# Nanobody substitutions at an EFTu/EF1A C-terminal domain interface

The target is a translation elongation factor EFTu/EF1A C-terminal domain-containing protein from Flavobacteriales.

Target sequence: MLQSHFVALLTYVSEKNGGRKTPASSGYRPTLKFTYIDGEFSGVQHFIDTDLVFAGDTVSAEITLINTDNFKGKLYVGLDFEFFEGPILIGSGIITQIGKEFMLFQNEKR

Starting nanobody, numbered sequentially along the chain: QGQLVESGGGLVQPGGSLRLSCADAGSIDDILSMGWYRQAPGKERELVARIFAGIYINYADFVKGRFTISRDNAKSTLYLQMNSLKPEDTAMYYCAKRALTSRGTFEDYWGQGTRVTVSA

Co-folded model of the target and the binder:
């Protein structure tokens, strides 16, 4: 498992609005789409203050991206994103903190 | 769907203050975020301040503590208190919200804007 790249505040779509029917646990890896960044990505969610997250919950999580090559210089505190299971919107998040080492990596020229 | 109406713009001298208001006249929705954006002539629209999930406030770096965003849920109104205004703050200011639609997607809704001019 990779080290956490950033912390995000996540809000899960409620079940009545089409969100998950079962809770998520740490290790959950939905598809991510970031505002202003083209493409779909994978990011593992590790919940900070709880073992399980239910539809409709708001939770802080550490996020580890599976592939960081396309993110050089593009991630910042306040950037929002959405996450999906296939075509189904499961929730949204906003970056609240970026890891110091990942920030240095992101700012390197490649 | 979701109509946003801004007010409170105007002409002000450098160092002055304005309070912008954004009335949300639309239906009560599952609102993900609400915020203020601005566009100066010849520039792209940029974030000023945003409230995400009703609890996380995000300010653009240029704000530097001069502006404060808040929301009055009882009046369904978003505010931007702007202090220590500078000529560089001259722009059209837009209110925006992102809300969940019945189709299970988040959609953006924008107001028509209110003009702020900061000049001697």
């Amino acid at each position: 498992m990779l080290q956490s790249h950033f912390v995000a505040l996540l809000t899960y779509v409620s079940e009545k609005n089409g969100g998950r029917k079962t809770p998520a646990s740490s290790g959950y890896r939905p598809t991510l789409k970031f505002t202003y960044i083209d493409g779909e990505f994978s990011g593992v969610q590790h919940f900070i203050d709880t073992d399980l997250v239910f539809a409709g919950d708001t939770v802080s999580a550490e996020i580890t991206l599976i592939n960081t090559d396309n993110f050089k210089g593009k991630l910042y505190v306040g950037l929002d994103f959405e996450f999906f299971e296939g075509p189904i919107l499961i929730g949204s998040g906003i970056i609240t903190q970026i890891g110091k080492e990942f920030m240095l990596f992101q700012n390197e020229k490649r | 769907q979701g109509q946003l109406v801004e007010s409170g713009g105007g002409l002000v001298q450098p160092g002055g203050s304005l309070r912008l208001s954004c009335a949300d006249a639309g239906s009560i929705d599952d609102i993900l975020s609400m915020g203020w954006y601005r566009q100066a002539p010849g520039k792209e629209r940029e974030l000023v301040a945003r409230i995400f999930a009703g609890i996380y406030i995000n300010y653009a770096d240029f704000v530097k503590g001069r502006f404060t965003i808040s929301r009055d849920n009882a009046k369904s109104t978003l505010y931007l208190q702007m202090n220590s205004l500078k000529p560089e703050d001259t722009a059209m200011y837009y209110c925006a919200k992102r809300a969940l639609t019945s189709r299970g997607t988040f959609e953006d809704y924008w107001g028509q804007g209110t003009r702020v001019t900061v000049s001697a």

All structures and binding effects are computed, not measured.

## The CDR2 and CDR3 contacts with the target strands

The first variant makes binder substitutions F52→W in CDR2 and F106→Y in CDR3. It ranks better than the start and becomes the incumbent. W52 keeps the contacts with target T11, S92, G93 and I94, and its larger ring reaches target L9 and L10. Y106 still lies against target E82, L89 and S92, adding a hydrogen bond to that serine. Either gain could be responsible.

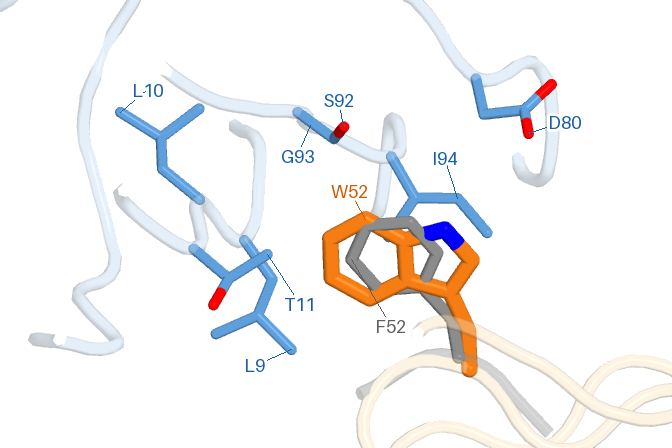
F52→W beside target L9, T11 and I94, with the old side chain gray, the new one orange and target residues blue. Here and below, any dashes link polar atoms that lie close in one sampled model; the description keeps to bonds found in a majority of the models.

Combining L32→H in CDR1 with W52→T is predicted to weaken binding greatly. The variant cannot be placed reliably on the target. L32 had rested against target S92, and W52 had spanned the neighboring strands. Threonine probably covers too little of this surface, although the more polar histidine may also contribute.

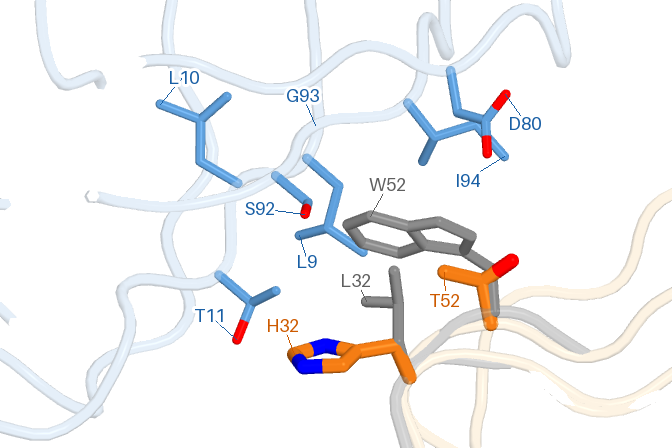
W52→T and L32→H, overlaid on the incumbent's pose near target L9, S92 and I94.

With R50→V in CDR2 and Y106→F, predicted affinity decreases sharply. Valine makes no lasting contact, whereas R50 formed a salt bridge with target D80 and a hydrogen bond to the target G78 backbone. F106 preserves the ring packing but cannot hydrogen-bond to target S92. The cost cannot be assigned to either position alone.

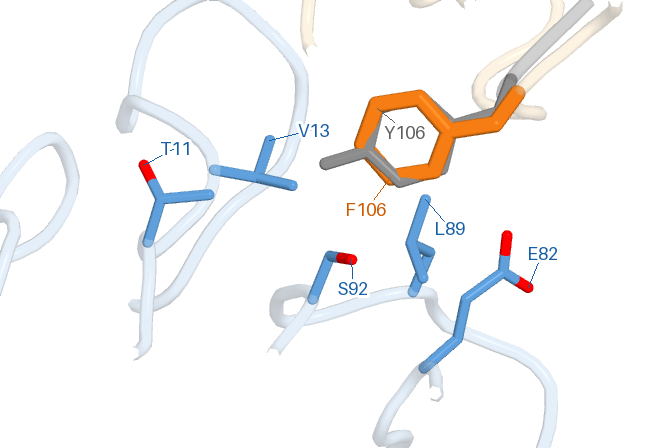
Y106→F near target E82, L89 and S92.

The pair W52→S and R98→K, the latter in CDR3, ranks far worse. No dependable binding geometry emerges. Serine removes the broad ring that covered target L9 and I94, a plausible cause, and lysine may not reproduce the salt bridge from R98 to target E82.

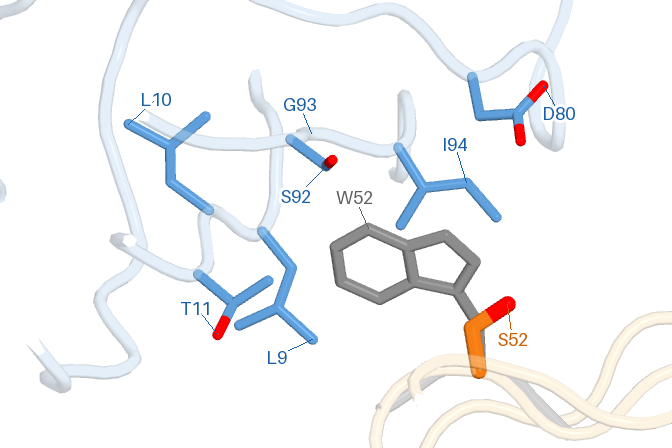
W52→S, superimposed on the incumbent's pose near target L9, T11 and I94.

## CDR3 and the acidic patch

R98→K together with Y106→R leaves predicted affinity about the same, and the incumbent stays. K98 gives up the salt bridge to target E82 and only grazes target D80. R106 pairs with both acids and hydrogen-bonds to target T35, S92 and the F81 backbone. Meanwhile W52 trades target L9, L10 and T11 for D80, and L32 reaches target T11. Gains and losses appear to cancel.

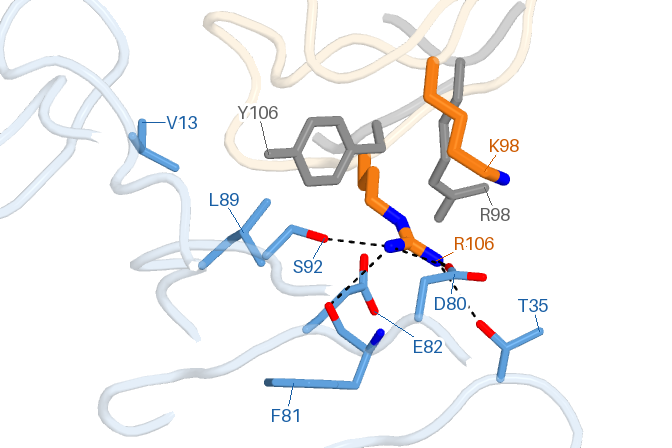
Y106→R and R98→K near target T35, D80, E82 and S92.

Three CDR3 substitutions, L100→F, Y106→R and D108→T, are together expected to help, and all are carried forward. L100 touched target V13 and N17, whereas phenylalanine spreads across target T11, V13, L89, G91 and S92. R106 bridges target D80 and E82 and keeps the hydrogen bond to target S92. Position 108 has no persistent contact before or after.

Elsewhere, D30 in CDR1 gains hydrogen bonds to target S14 and L32 meets target T11, while W52 loses target L10 and T11 and R98 releases target E82. An aromatic ring on a largely nonpolar patch and a cation beside two acids both make chemical sense, but neither is tested alone.

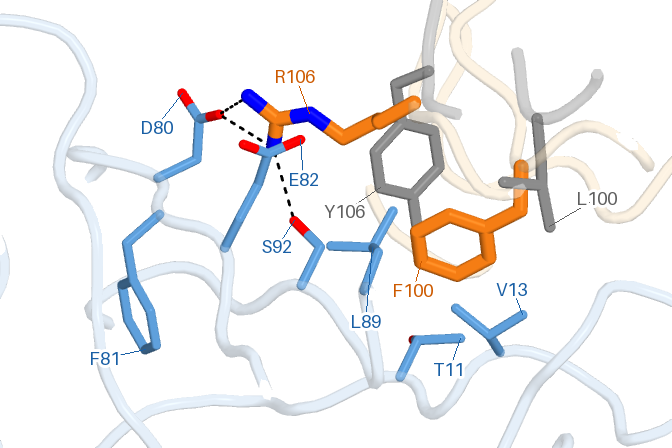
Y106→R and L100→F near target V13, D80, E82 and L89.

## The strand face and its flanking loop

A variant carrying W52→Y, Y56→F in CDR2 and R106→F ranks worse. Y52 retains target L9, G93 and I94 and forms hydrogen bonds with target S92 and G93. F56, like the tyrosine, lies against target I94 and T96. F106 exchanges the salt bridges for packing against target V13, L89 and S92, while R98 switches from target D80 to E82 and D30 loses target S14. Reduced charge pairing is one possible cause.

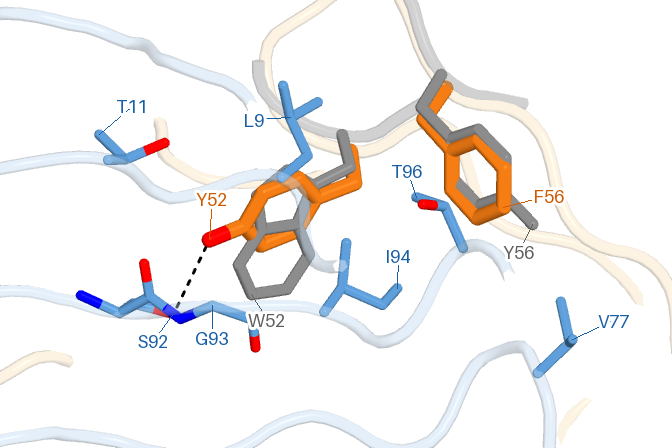
W52→Y and Y56→F near target L9, S92, I94 and T96.

Y56→N with T105→Y in CDR3 is expected to hurt severely, and the modelled complex is uncertain. Asparagine lacks the ring that covered target I94 and T96. T105 only brushed target L89, and a bulky tyrosine might fit poorly there. Both explanations are tentative.

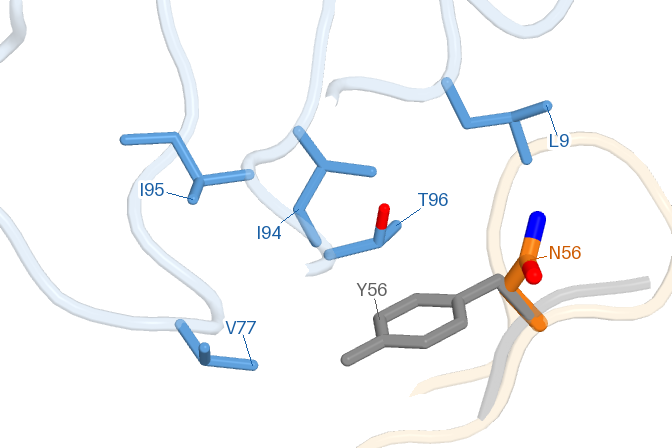
Y56→N, overlaid on the incumbent's pose near target I94 and T96.

Introducing F100→V and R106→F causes a large decrease in predicted affinity. Valine keeps target V13 and L89 but falls short of target T11, G91 and S92. F106 rests against target E82, L89 and S92 without salt bridges, and R98 again moves from target D80 to E82. W52 regains target L10 and T11, apparently too little to offset the lost coverage and charge.

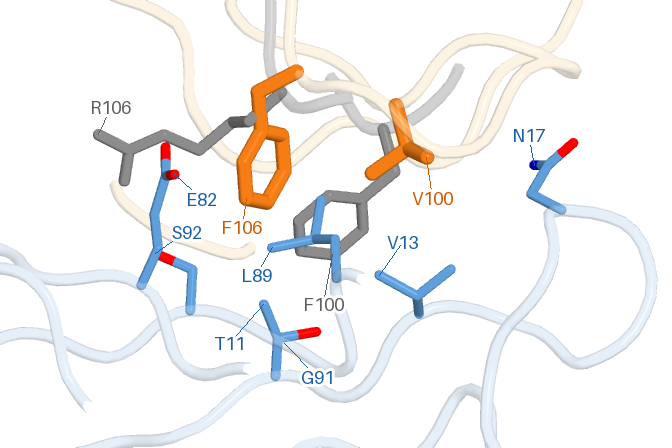
R106→F and F100→V near target V13, E82, L89 and S92.

The D30→T and Y56→R variant ranks far worse and has no well-defined placement. D30 had hydrogen-bonded to target loop residues S14 and N17, a role that neutral, branched threonine may fill poorly. Arginine would also replace the ring beside target I94 and T96 with a flexible, charged chain.

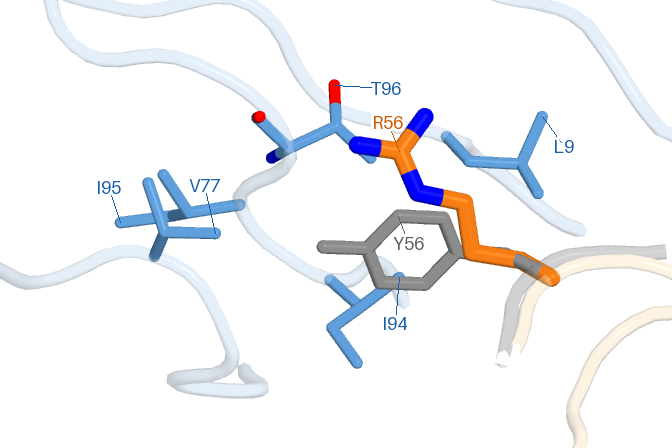
Y56→R, superimposed on the incumbent's pose near target V77, I94 and T96.

Together, R50→H, W52→L and R106→T are predicted to weaken binding greatly. The new contacts cannot be assigned with confidence. The variant removes two arginines that paired with target D80 and shrinks the side chain over target L9 and I94, so several losses may add up.

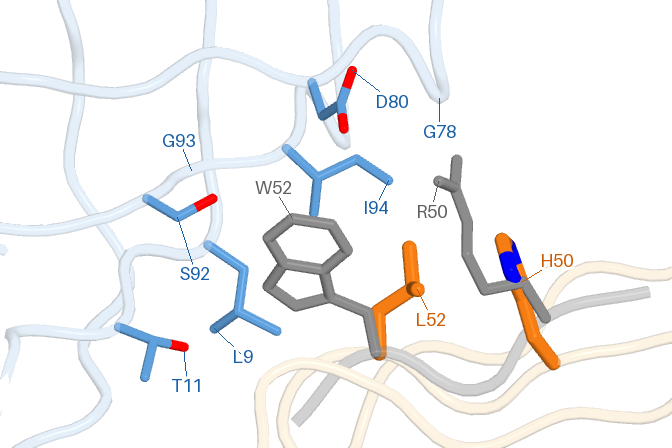
W52→L and R50→H near target L9, G78, D80 and I94.

For A53→I in CDR2, with S102→G and R106→F in CDR3, predicted affinity decreases steeply. I53 turns marginal contacts with target T11 and T58 into closer packing. However, the backbone hydrogen bond from position 102 to target N17 disappears, as do the R106 salt bridges and the bonds from D30 to target S14. These polar losses may outweigh the added packing.

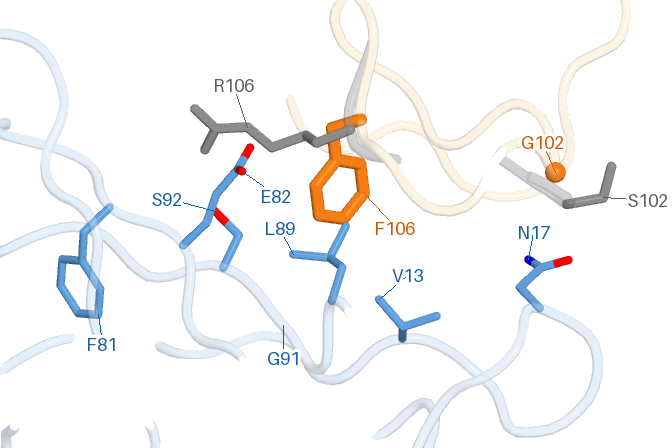
R106→F and S102→G near target N17, E82, L89 and S92.

## The surroundings of target G78 and D80

R50→Q with Y56→F is predicted to strengthen binding, and this variant becomes the incumbent. Glutamine only skims target G78 and I94, giving up the arginine's hydrogen bond to target G78 and salt bridge to target D80. F56 keeps target I94 and T96, and D29 in CDR1 gains contact with target K16.

The contacts do not readily explain the improvement. With R98 and R106 already engaging target D80, a third arginine may be dispensable.

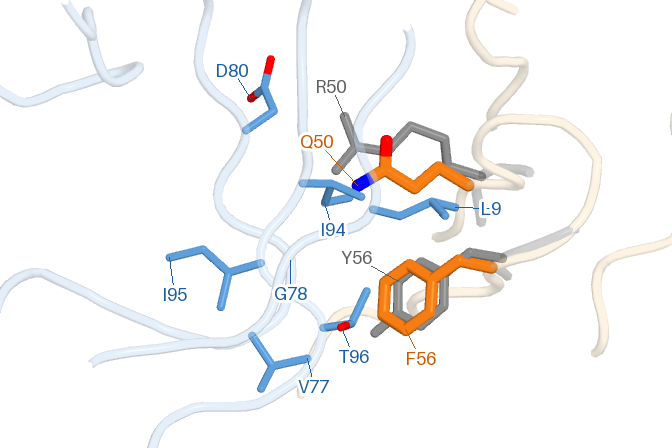
Y56→F and R50→Q near target G78, D80, I94 and T96.

The combination of R98→N and F100→T ranks worse. Asparagine loses the salt bridge to target D80, and threonine retains only target V13 from the phenylalanine's patch. The S102 backbone also loses its bond to target N17. Both new side chains seem too short to do their predecessors' work.

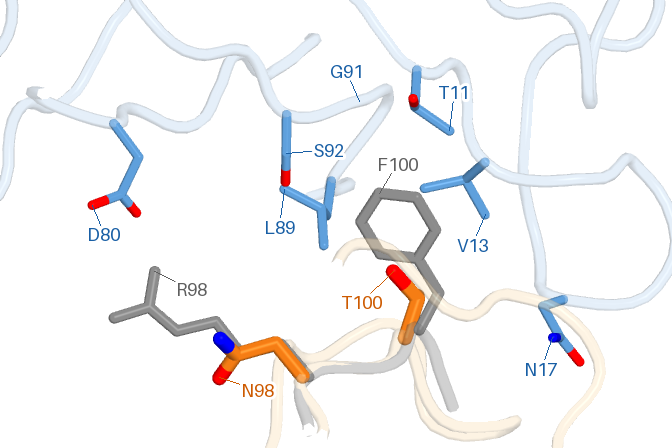
F100→T and R98→N near target V13, D80 and L89.

R98→P plus R106→L is expected to hurt greatly, and no reliable complex is obtained. Both arginines facing target D80 and E82 are gone, probably leaving those acids unpaired. Proline may also distort the base of CDR3.

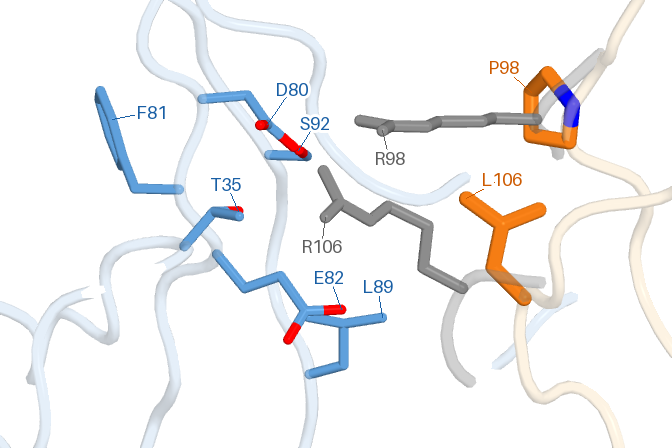
R106→L and R98→P, overlaid on the incumbent's pose near target D80, E82 and S92.

When N58→D in CDR2 accompanies R98→Y, the variant ranks far worse. Position 58 stays in marginal contact with target G78, while tyrosine reduces the salt bridge with target D80 to a glancing touch. D29 loses its packing against target K16, and W52 loses target S92. Removing a positive charge and adding a negative one plausibly suits this acidic region poorly.

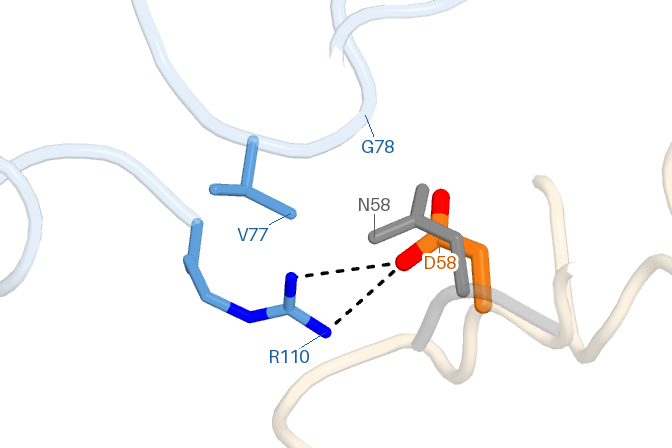
N58→D near target V77, G78 and R110.

## The surface on either side of target S92

The set W52→L, S102→G and T105→V is predicted to weaken binding sharply. Its position on the target is unresolved. Leucine offers less flat surface than tryptophan to target L9, S92, G93 and I94, and glycine may loosen the loop that bonded to target N17. T105 had only slight contact with target L89.

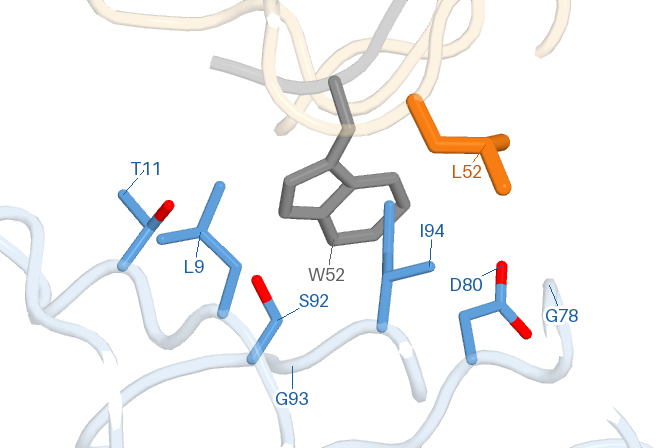
W52→L near target L9, S92, G93 and I94.

With F100→R and S102→G, predicted affinity decreases. Arginine still touches target V13 and L89 and hydrogen-bonds to target T11 and S92, but no longer covers target G91. G102 loses target N17, D29 loses target K16, and D30 loses the target S14 backbone. The new hydrogen bonds apparently do not repay the lost ring packing and loop contacts.

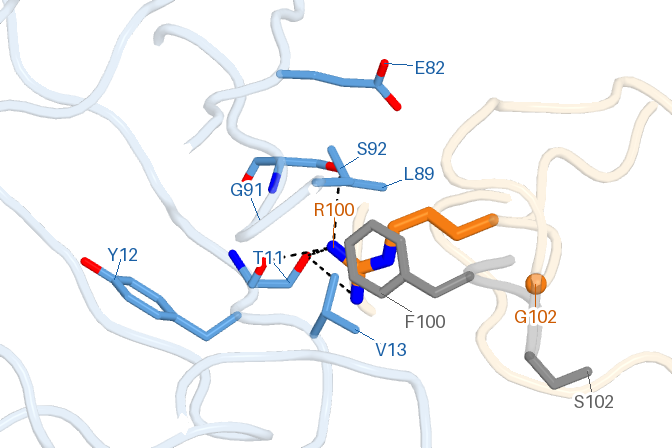
F100→R and S102→G near target T11, V13, L89 and S92.

Pairing Q50→R with F100→P ranks far worse and yields no trustworthy geometry. Earlier incumbents accommodated R50, so proline is the likelier cause, though it is not tested alone. It removes the ring over target V13 and L89 and constrains the CDR3 backbone.

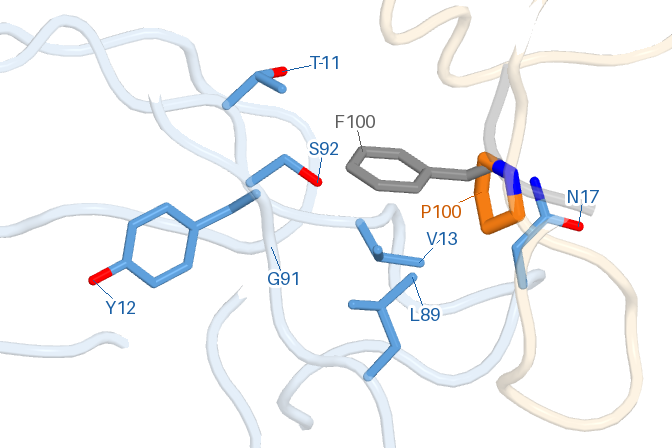
F100→P near target T11, V13, L89 and G91.

## The whole interface

The best design is the incumbent established by R50→Q and Y56→F. Relative to the start it carries R50→Q, F52→W, Y56→F, L100→F, F106→R and D108→T. It ranks far better than the start, and its interface is predicted with confidence.

Final nanobody: QGQLVESGGGLVQPGGSLRLSCADAGSIDDILSMGWYRQAPGKERELVAQIWAGIFINYADFVKGRFTISRDNAKSTLYLQMNSLKPEDTAMYYCAKRAFTSRGTRETYWGQGTRVTVSA

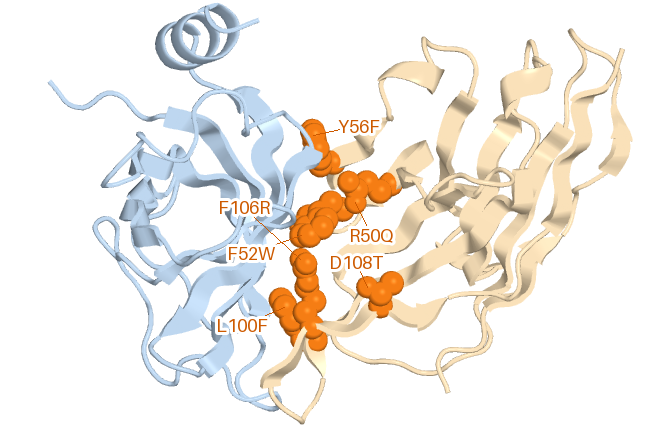
The final complex, with the target pale blue, the binder pale orange and side chains that differ from the start as orange spheres.

The predictions favor aromatic coverage of the target strands: W52 over target L9, S92, G93 and I94, F56 against target I94 and T96, and F100 across target T11, V13, L89, G91 and S92. Binder L32 and I55 add aliphatic packing alongside. They also favor arginines at binder positions 98 and 106, facing the acidic patch of target D80 and E82, while position 50 can be a neutral glutamine. At the target loop, acidic binder residues D29 and D30 and the S102 backbone engage target K16, S14 and N17.

Because substitutions always come in combination, these preferences remain inferences. The predictions argue against small or aliphatic residues at binder position 52, nonaromatic replacements at 56 and 100, uncharged replacements for R98 or R106, glycine at 102, and proline at 98 or 100.